Substitutions in a minibinder against a GntR family regulator

An arginine reaches out from a helix of our target, offering a binder both a positive charge and a long stalk to lean against. The target was a GntR family transcriptional regulator from a Cloacimonadota bacterium, possibly one domain of it, and the binder was a helical protein of 75 residues.

The target sequence: MKFNDNIPIYLQIKEEIENAIITSSLKEEEAIPSIRTLAQQYRLNPQTVSNAISELLNQGVLFKKRGIGMFVEKGAQTRLTKAKRKKFLEIDLQACIEKSKSLGLTKTELIKTIEANYPVGGE

The starting binder: SELEAIIDALERASTPEEMAEALRRLRRYVRRHGNGERVLGILDMVVVKKPELLDDPEVQAIYDEAFEAAEREAQ

The predicted pose of the binder on its target:
Amino acid sequence: MKFNDNIPIYLQIKEEIENAIITSSLKEEEAIPSIRTLAQQYRLNPQTVSNAISELLNQGVLFKKRGIGMFVEKGAQTRLTKAKRKKFLEIDLQACIEKSKSLGLTKTELIKTIEANYPVGGE
Amino acid sequence: SELEAIIDALERASTPEEMAEALRRLRRYVRRHGNGERVLGILDMVVVKKPELLDDPEVQAIYDEAFEAAEREAQ
């Protein structure tokens, strides 16, 4: 039987695991929880979790230890952070800039707002 | 060891019958010895390679029994 495999749900669990690695809730070279445990934590069917883990293995974010389980690859935190920074700059920030231009905001006004929101030490 | 032989059998299984026998051996192992966390990890490795096995009632039962064993062993 094939589960209702919704790409957003499958990608949601993949992103949750990635975020746990980025925030060090899952540490590099640590075992991840079992498929059963993750499925219960996120209230998802195990097939969706297995698909997310398979993709993370293919991307080199996770690695296998034979007869033991899946582990977070060394350097995964840095690589994932780099990828998310790239996506933010190229997609999310670009969308905000286009909206700002349509509202008539100037480059100077945007820079001023950015500067005002960065804390002491960034000035 | 008995567990290493079971892991080898799971990896070598090339027919559904061979896989079913290896899974039955794994199920008997967890019933006799517990070691639930290790059995969960072994099953995860098998399932990632052959995801259709998640629909197999025997695989589902081994997951349940290994999870229960791991819960008891963690206390």

That arginine was target R36. The site also took in a helix running through target Q47, S50 and L57, and a hairpin from K64 to M70, with R66 and G67 in its loop. Every structure and every change in binding described here was predicted by computation, and none was measured. Each mutant was made from, and compared with, the best design up to that point, which I will call the parent sequence.

1. We began with F67->D, in the binder's fifth helix, where the phenylalanine had rested against target R36. With this substitution in place, the binder was predicted to bind better. The aspartate formed a salt bridge with R36, so a complementary charge apparently served that arginine better than an aromatic face. This mutant became the parent sequence.

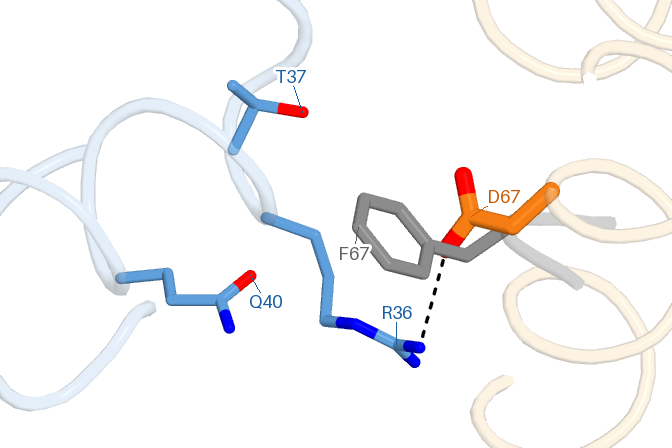
F67->D beside target R36, T37 and Q40, with the old side chain in gray, the new one in orange and the target's residues in blue. Dashes in these pictures mark polar contacts in a single prediction; the text goes by what most predictions agree on, which may be fewer bonds.

2. Next came V47->I, in the binder's third helix, where the valine had made a backbone hydrogen bond with target S50. The prediction was for weakened binding relative to the parent. The isoleucine kept that bond and reached target I35, while binder Q60 gained a hydrogen bond to target R36. These added contacts did not explain the setback, and valine stayed.

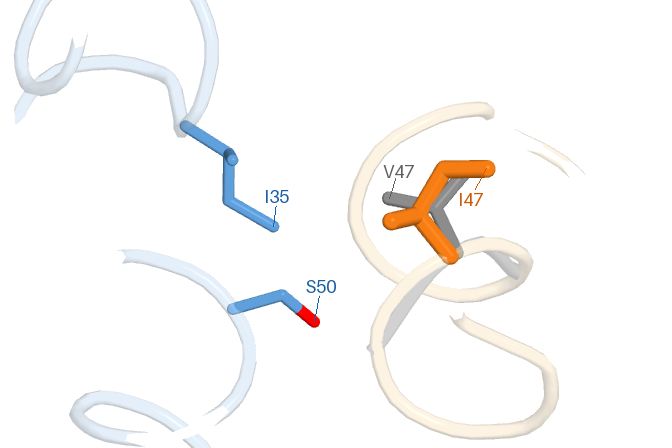
V47->I with target I35 and S50.

3. D64->N changed a fifth-helix aspartate that had formed a salt bridge with target R36. Predicted binding after this substitution was weaker. Asparagine, nearly the same shape but neutral, still made a hydrogen bond to R36, which suggested that the charge itself had been contributing.

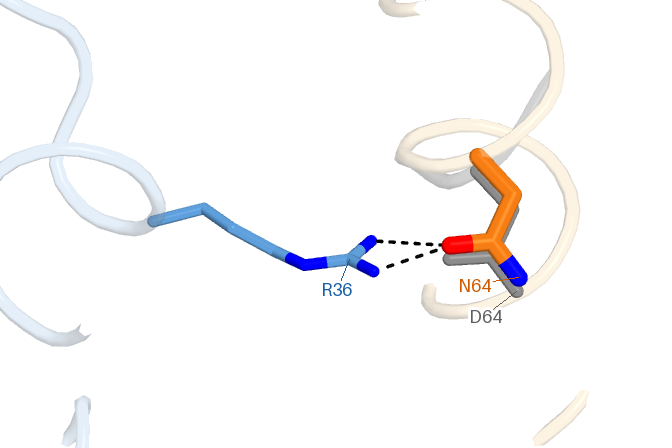
D64->N with target R36.

4. D64->H replaced the same salt-bridging aspartate with a ring. The binder carrying it was expected to underperform the parent. Histidine, mostly uncharged at neutral pH, only grazed target R36. Both replacements pointed to a preference for negative charge here, and the aspartate was retained.

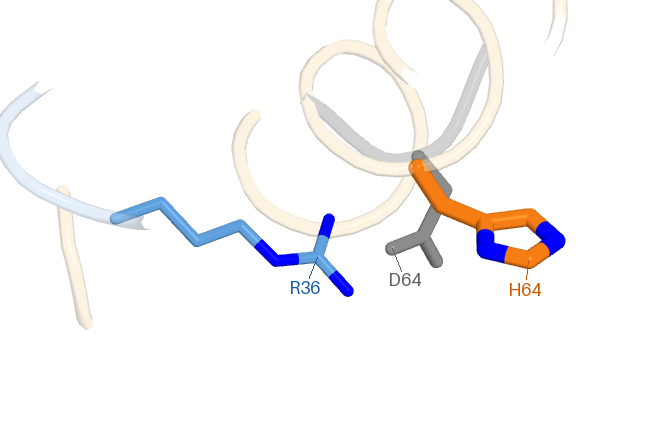
D64->H with target R36.

5. In the binder's fourth helix, P51->K altered a proline that lay in light contact with target Q47, S50 and N51. With lysine in place, the binder was predicted to bind far worse. No reliable bound arrangement emerged, so I cannot describe new contacts. A long, charged side chain may have been hard to fit so close to the target's helix.

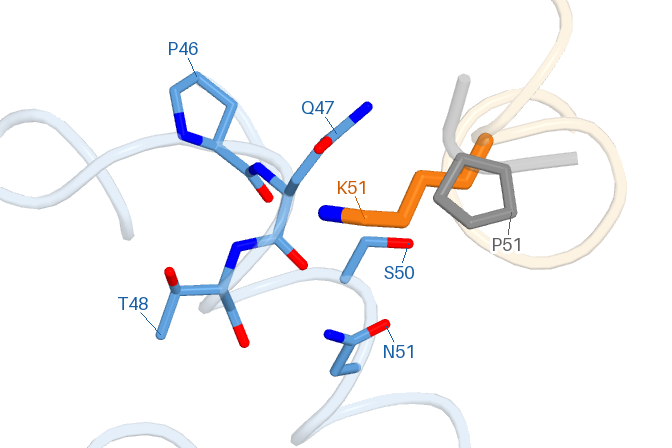
P51->K, laid onto the earlier design's pose, with target P46, Q47, T48, S50 and N51.

6. P51->I put a branched hydrocarbon in place of that proline, beside the same target residues. The computed outcome was greatly weakened binding, again without a trustworthy placement on the target. Lysine's charge therefore seemed unlikely to be the whole story. Proline's compactness, or its restraint on the backbone, may have mattered more than its faint contacts implied, and it stayed.

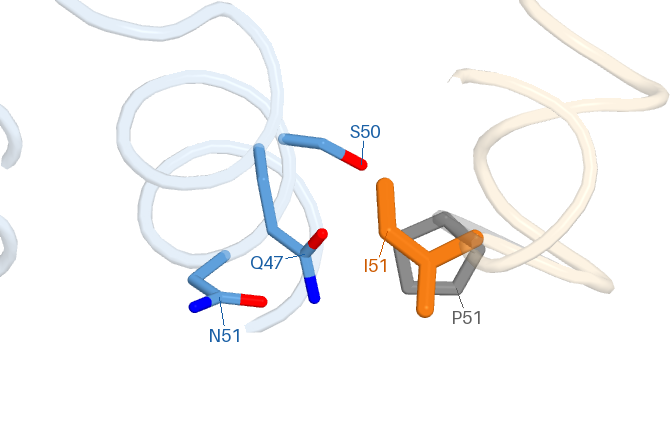
P51->I with target Q47, S50 and N51.

7. Over in the binder's first helix, E11->D shortened a glutamate that both lay against target R66 and formed a salt bridge with it. Predicted binding afterward was about the same. The aspartate gave up the close packing but preserved the salt bridge, which was apparently enough. With nothing gained, the parent kept its glutamate.

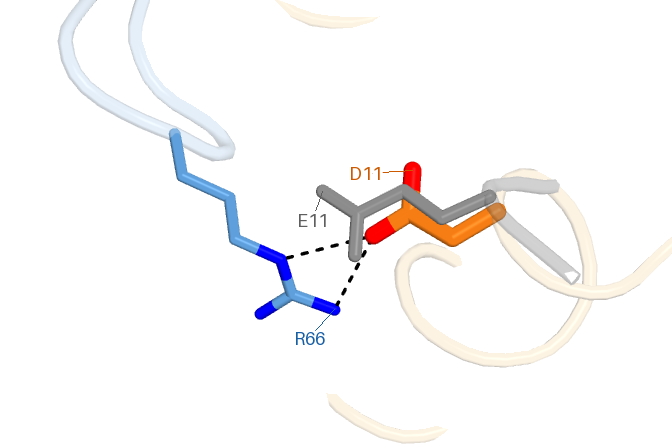
E11->D with target R66.

8. R38->G removed a side chain from the binder's third helix. The arginine had hydrogen-bonded to the backbone of target G67 and nestled against G67 and I68. This mutant was predicted to fall far short of the parent. Glycine hardly met either residue, so the hold on the hairpin loop was probably loosened, and its flexibility may also have unsettled the binder's helix.

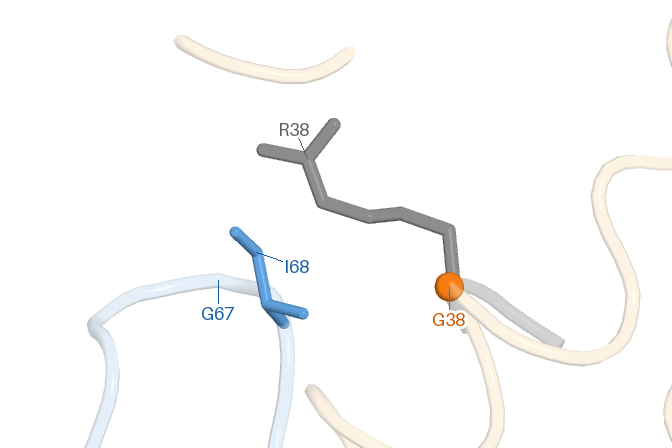
R38->G with target G67 and I68.

9. V48->I enlarged a third-helix valine that sat against target I53, S54 and L57. With isoleucine there, the binder was expected to bind better. The new side chain kept those neighbors and added target S50, so the extra carbon plausibly filled spare room along this partly hydrophobic helix face. The parent sequence now carried F67->D/V48->I.

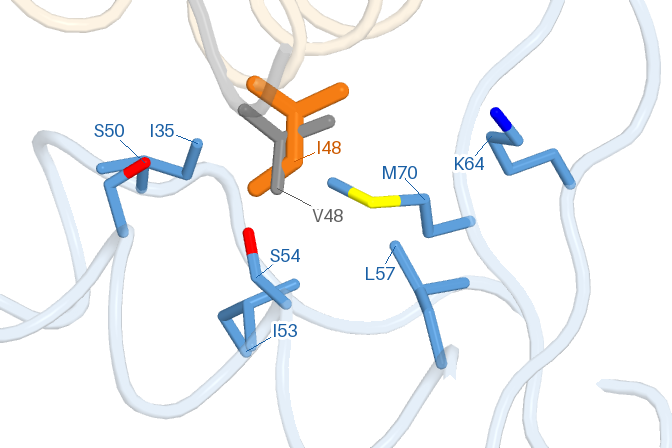
V48->I with target I35, S50, I53, S54, L57, K64 and M70.

10. D44->E lengthened a third-helix aspartate that fitted against target S34, I35 and M70 and hydrogen-bonded to the backbone of I35. The prediction was a large loss of binding. Glutamate kept the bond but lost M70. Binder L40 also left target S34, and binder I48 left target S54 and L57, although binder V47 and I48 picked up target I35, and I48 a backbone bond with target S50. I inferred that the longer side chain shifted how the helix was seated, and the aspartate remained.

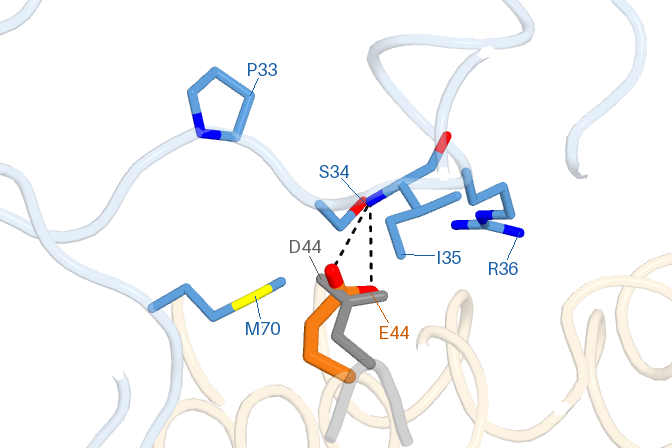
D44->E with target P33, S34, I35, R36 and M70.

11. E11->S returned to the binder glutamate that leaned on target R66 and paired with its charge. Modelled binding after this substitution was weaker, and it was not kept. Serine made no lasting contact with the target. Since aspartate had been tolerated, this position seemed to need an acid more than a particular length.

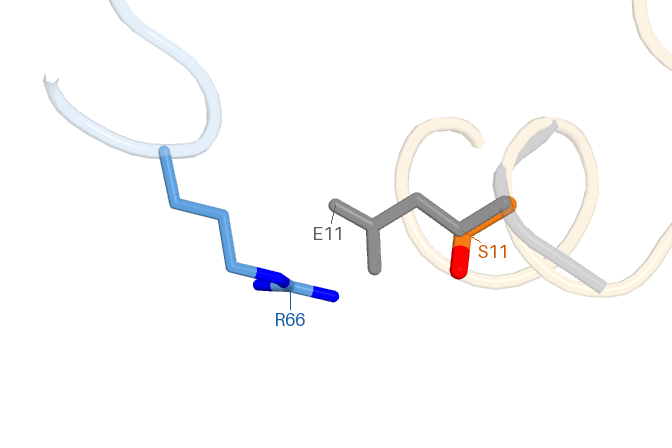
E11->S with target R66.

12. R38->K exchanged one basic residue for another, where the binder's arginine had bonded to the backbone of target G67 and touched I68. The binder carrying lysine was predicted to underperform the parent by a wide margin. Lysine lay against G67 without the hydrogen bond or the I68 contact. Binder L40 lost target S34, while binder P51 settled against target Q47. Positive charge alone apparently could not stand in for arginine's broad, hydrogen-bonding tip.

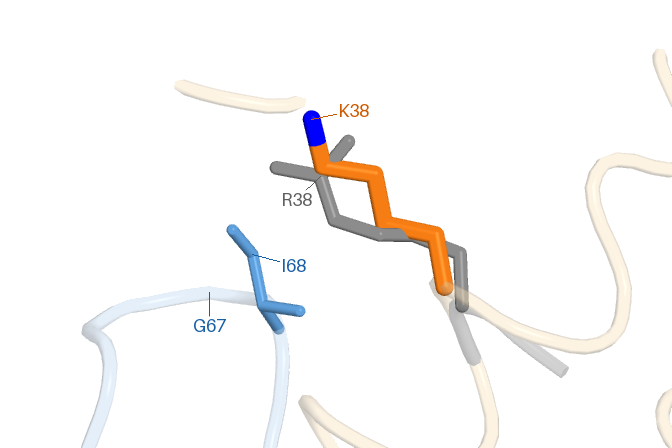
R38->K with target G67 and I68.

13. E52->N changed a fourth-helix glutamate that only brushed target Q47. With asparagine in place, the binder was expected to bind worse, so the glutamate stayed. The new residue was just as peripheral, and local contacts offered no explanation. Farther away, binder E11, L40 and I48 lost their packing with target R66, S34 and S54, respectively, while binder R38 gained target G67 and binder V47 and I48 gained target I35. The effect may have been indirect.

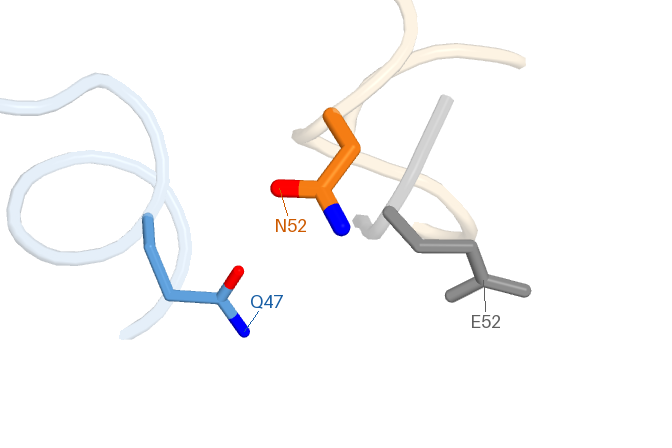
E52->N with target Q47.

14. R38->Q offered a neutral amide in place of the binder arginine that engaged the target's G67 backbone and I68. The computed result was weakened binding relative to the parent. Glutamine preserved the hydrogen bond but missed I68, and binder L40 lost target S34. The penalty was milder than for glycine or lysine, consistent with the bond doing much of the work and arginine's contact with I68 adding to it. Arginine was retained.

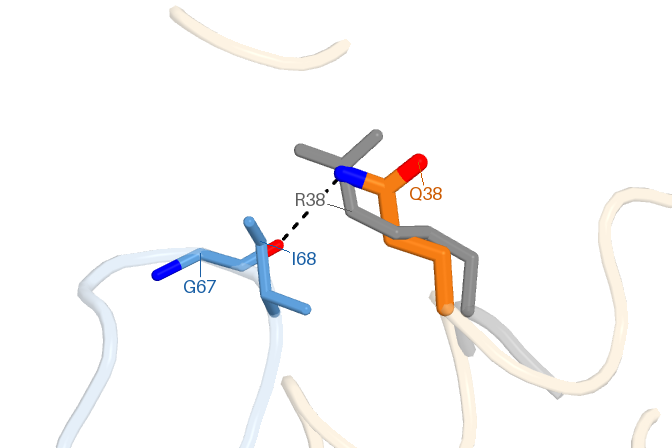
R38->Q with target G67 and I68.

15. P51->N revisited the binder's proline, which in the current parent shared a backbone hydrogen bond with target Q47. Predicted binding after the substitution was weaker. Asparagine lay against Q47 and hydrogen-bonded to target S50, but binder I48 lost target L57. A small polar residue seemed easier to accommodate than lysine or isoleucine, yet none reproduced proline's compact, rigid ring, and proline stayed.

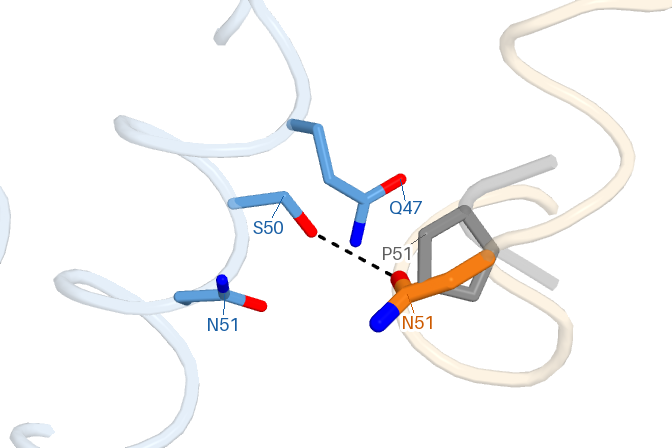
P51->N with target Q47, S50 and N51.

16. I42->T made a third-helix position smaller and more polar, where the isoleucine had pressed against target G67. This mutant was predicted to do far worse than the parent. Threonine scarcely reached the glycine. Binder E11, L40 and M45 lost packing with target R66, S34 and K64, respectively, despite new contacts from binder I7 to target R66 and from binder V47 and I48 to target I35. Because glycine has no side chain, the binder probably had to supply the bulk, so isoleucine remained.

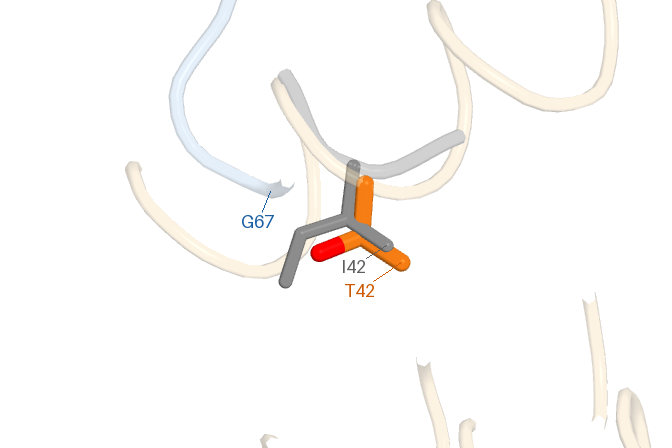
I42->T with target G67.

17. M45->I replaced a third-helix methionine that lay across target K64 and G69 on the hairpin. With isoleucine in place, the binder was expected to bind better. It touched the same residues, but nearby binder I48 gained target I35 and M70 while giving up S54. The shorter, stiffer side chain may have let that neighbor settle into more hydrophobic surroundings. This substitution joined the parent sequence.

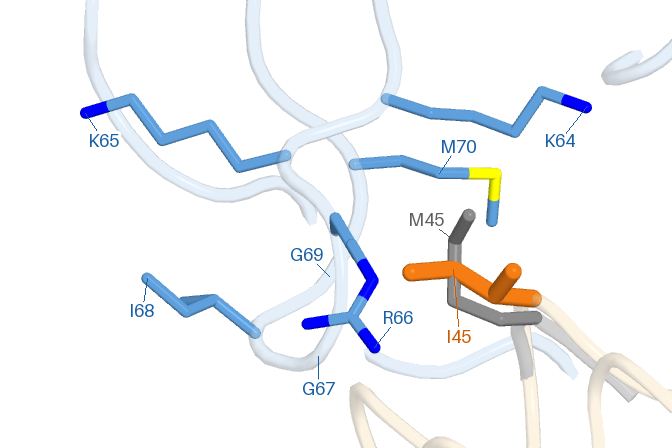
M45->I with the target hairpin from K64 through M70.

18. D8->P altered a first-helix aspartate that had formed a salt bridge with target R66. The prediction was essentially unchanged binding. Proline made only glancing contact with R66, so this bridge appeared dispensable, perhaps because binder E11 remained to pair with the same arginine. The substitution was not carried forward.

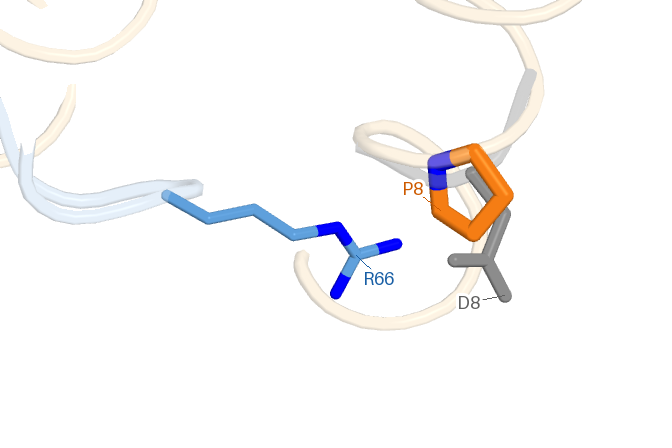
D8->P with target R66.

19. Q60->H changed a fifth-helix glutamine that shared a backbone hydrogen bond with target R36. Modelled binding afterward was about the same. Histidine only skimmed target R36 and P46, suggesting that the original bond contributed little. The parent sequence was left as it stood.

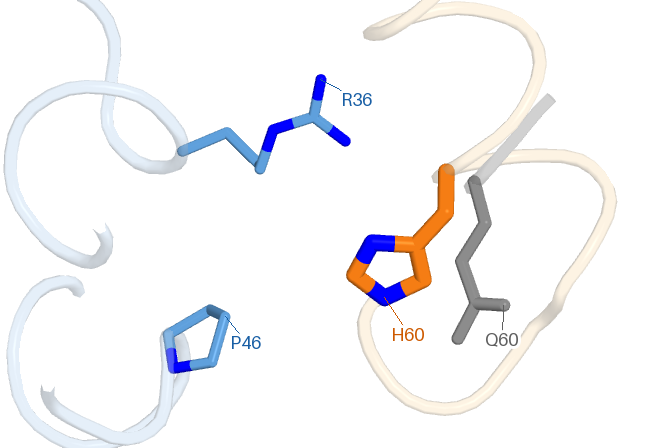
Q60->H with target R36 and P46.

The best design overall carried M45->I/V48->I/F67->D. It was predicted to bind far better than the starting binder, with a confidently modelled interface.

Its sequence: SELEAIIDALERASTPEEMAEALRRLRRYVRRHGNGERVLGILDIVVIKKPELLDDPEVQAIYDEADEAAEREAQ

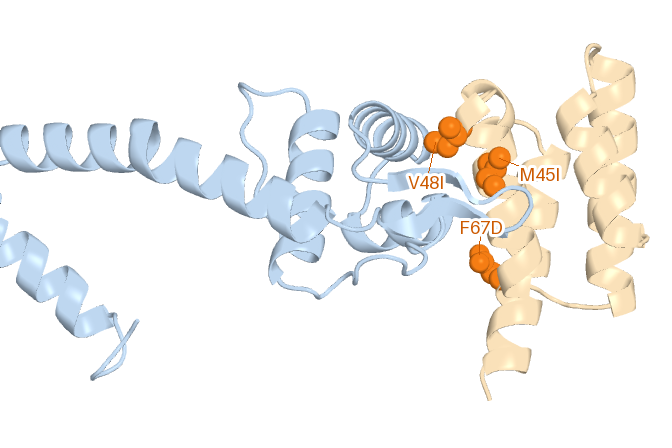
The whole final complex, with the target in pale blue, the binder in pale orange and the side chains that differ from the start as orange spheres.

So what did this target want? At its arginines, the predictions favored acids: aspartates at binder positions 64 and 67 for target R36, and either glutamate or aspartate at binder position 11 for target R66. Binder D8 and Q60 each tolerated the replacement tried. Binder L54 against target P46 and Q47, and binder Y63 against target R36, were part of the interface but went untested.

Much of the interface rested on the binder's third helix. There the predictions favored R38 for hydrogen bonding to the hairpin's backbone, the hydrophobic bulk of I42 against target G67, and the short acid D44 at the backbone of target I35. They also favored isoleucine at binder position 45, over target K64 and G69, and at position 48, among target I35, I53, L57 and M70.

The predictions argued against neutralizing binder position 11 or 64, replacing binder R38 even with lysine, lengthening D44, making I42 small and polar, or disturbing P51. They also preferred binder V47 and E52 as they were, for reasons the contacts left unclear. Extra contacts alone were a poor guide, and the favored side chains were those whose charge, length and shape suited their particular patch of the target.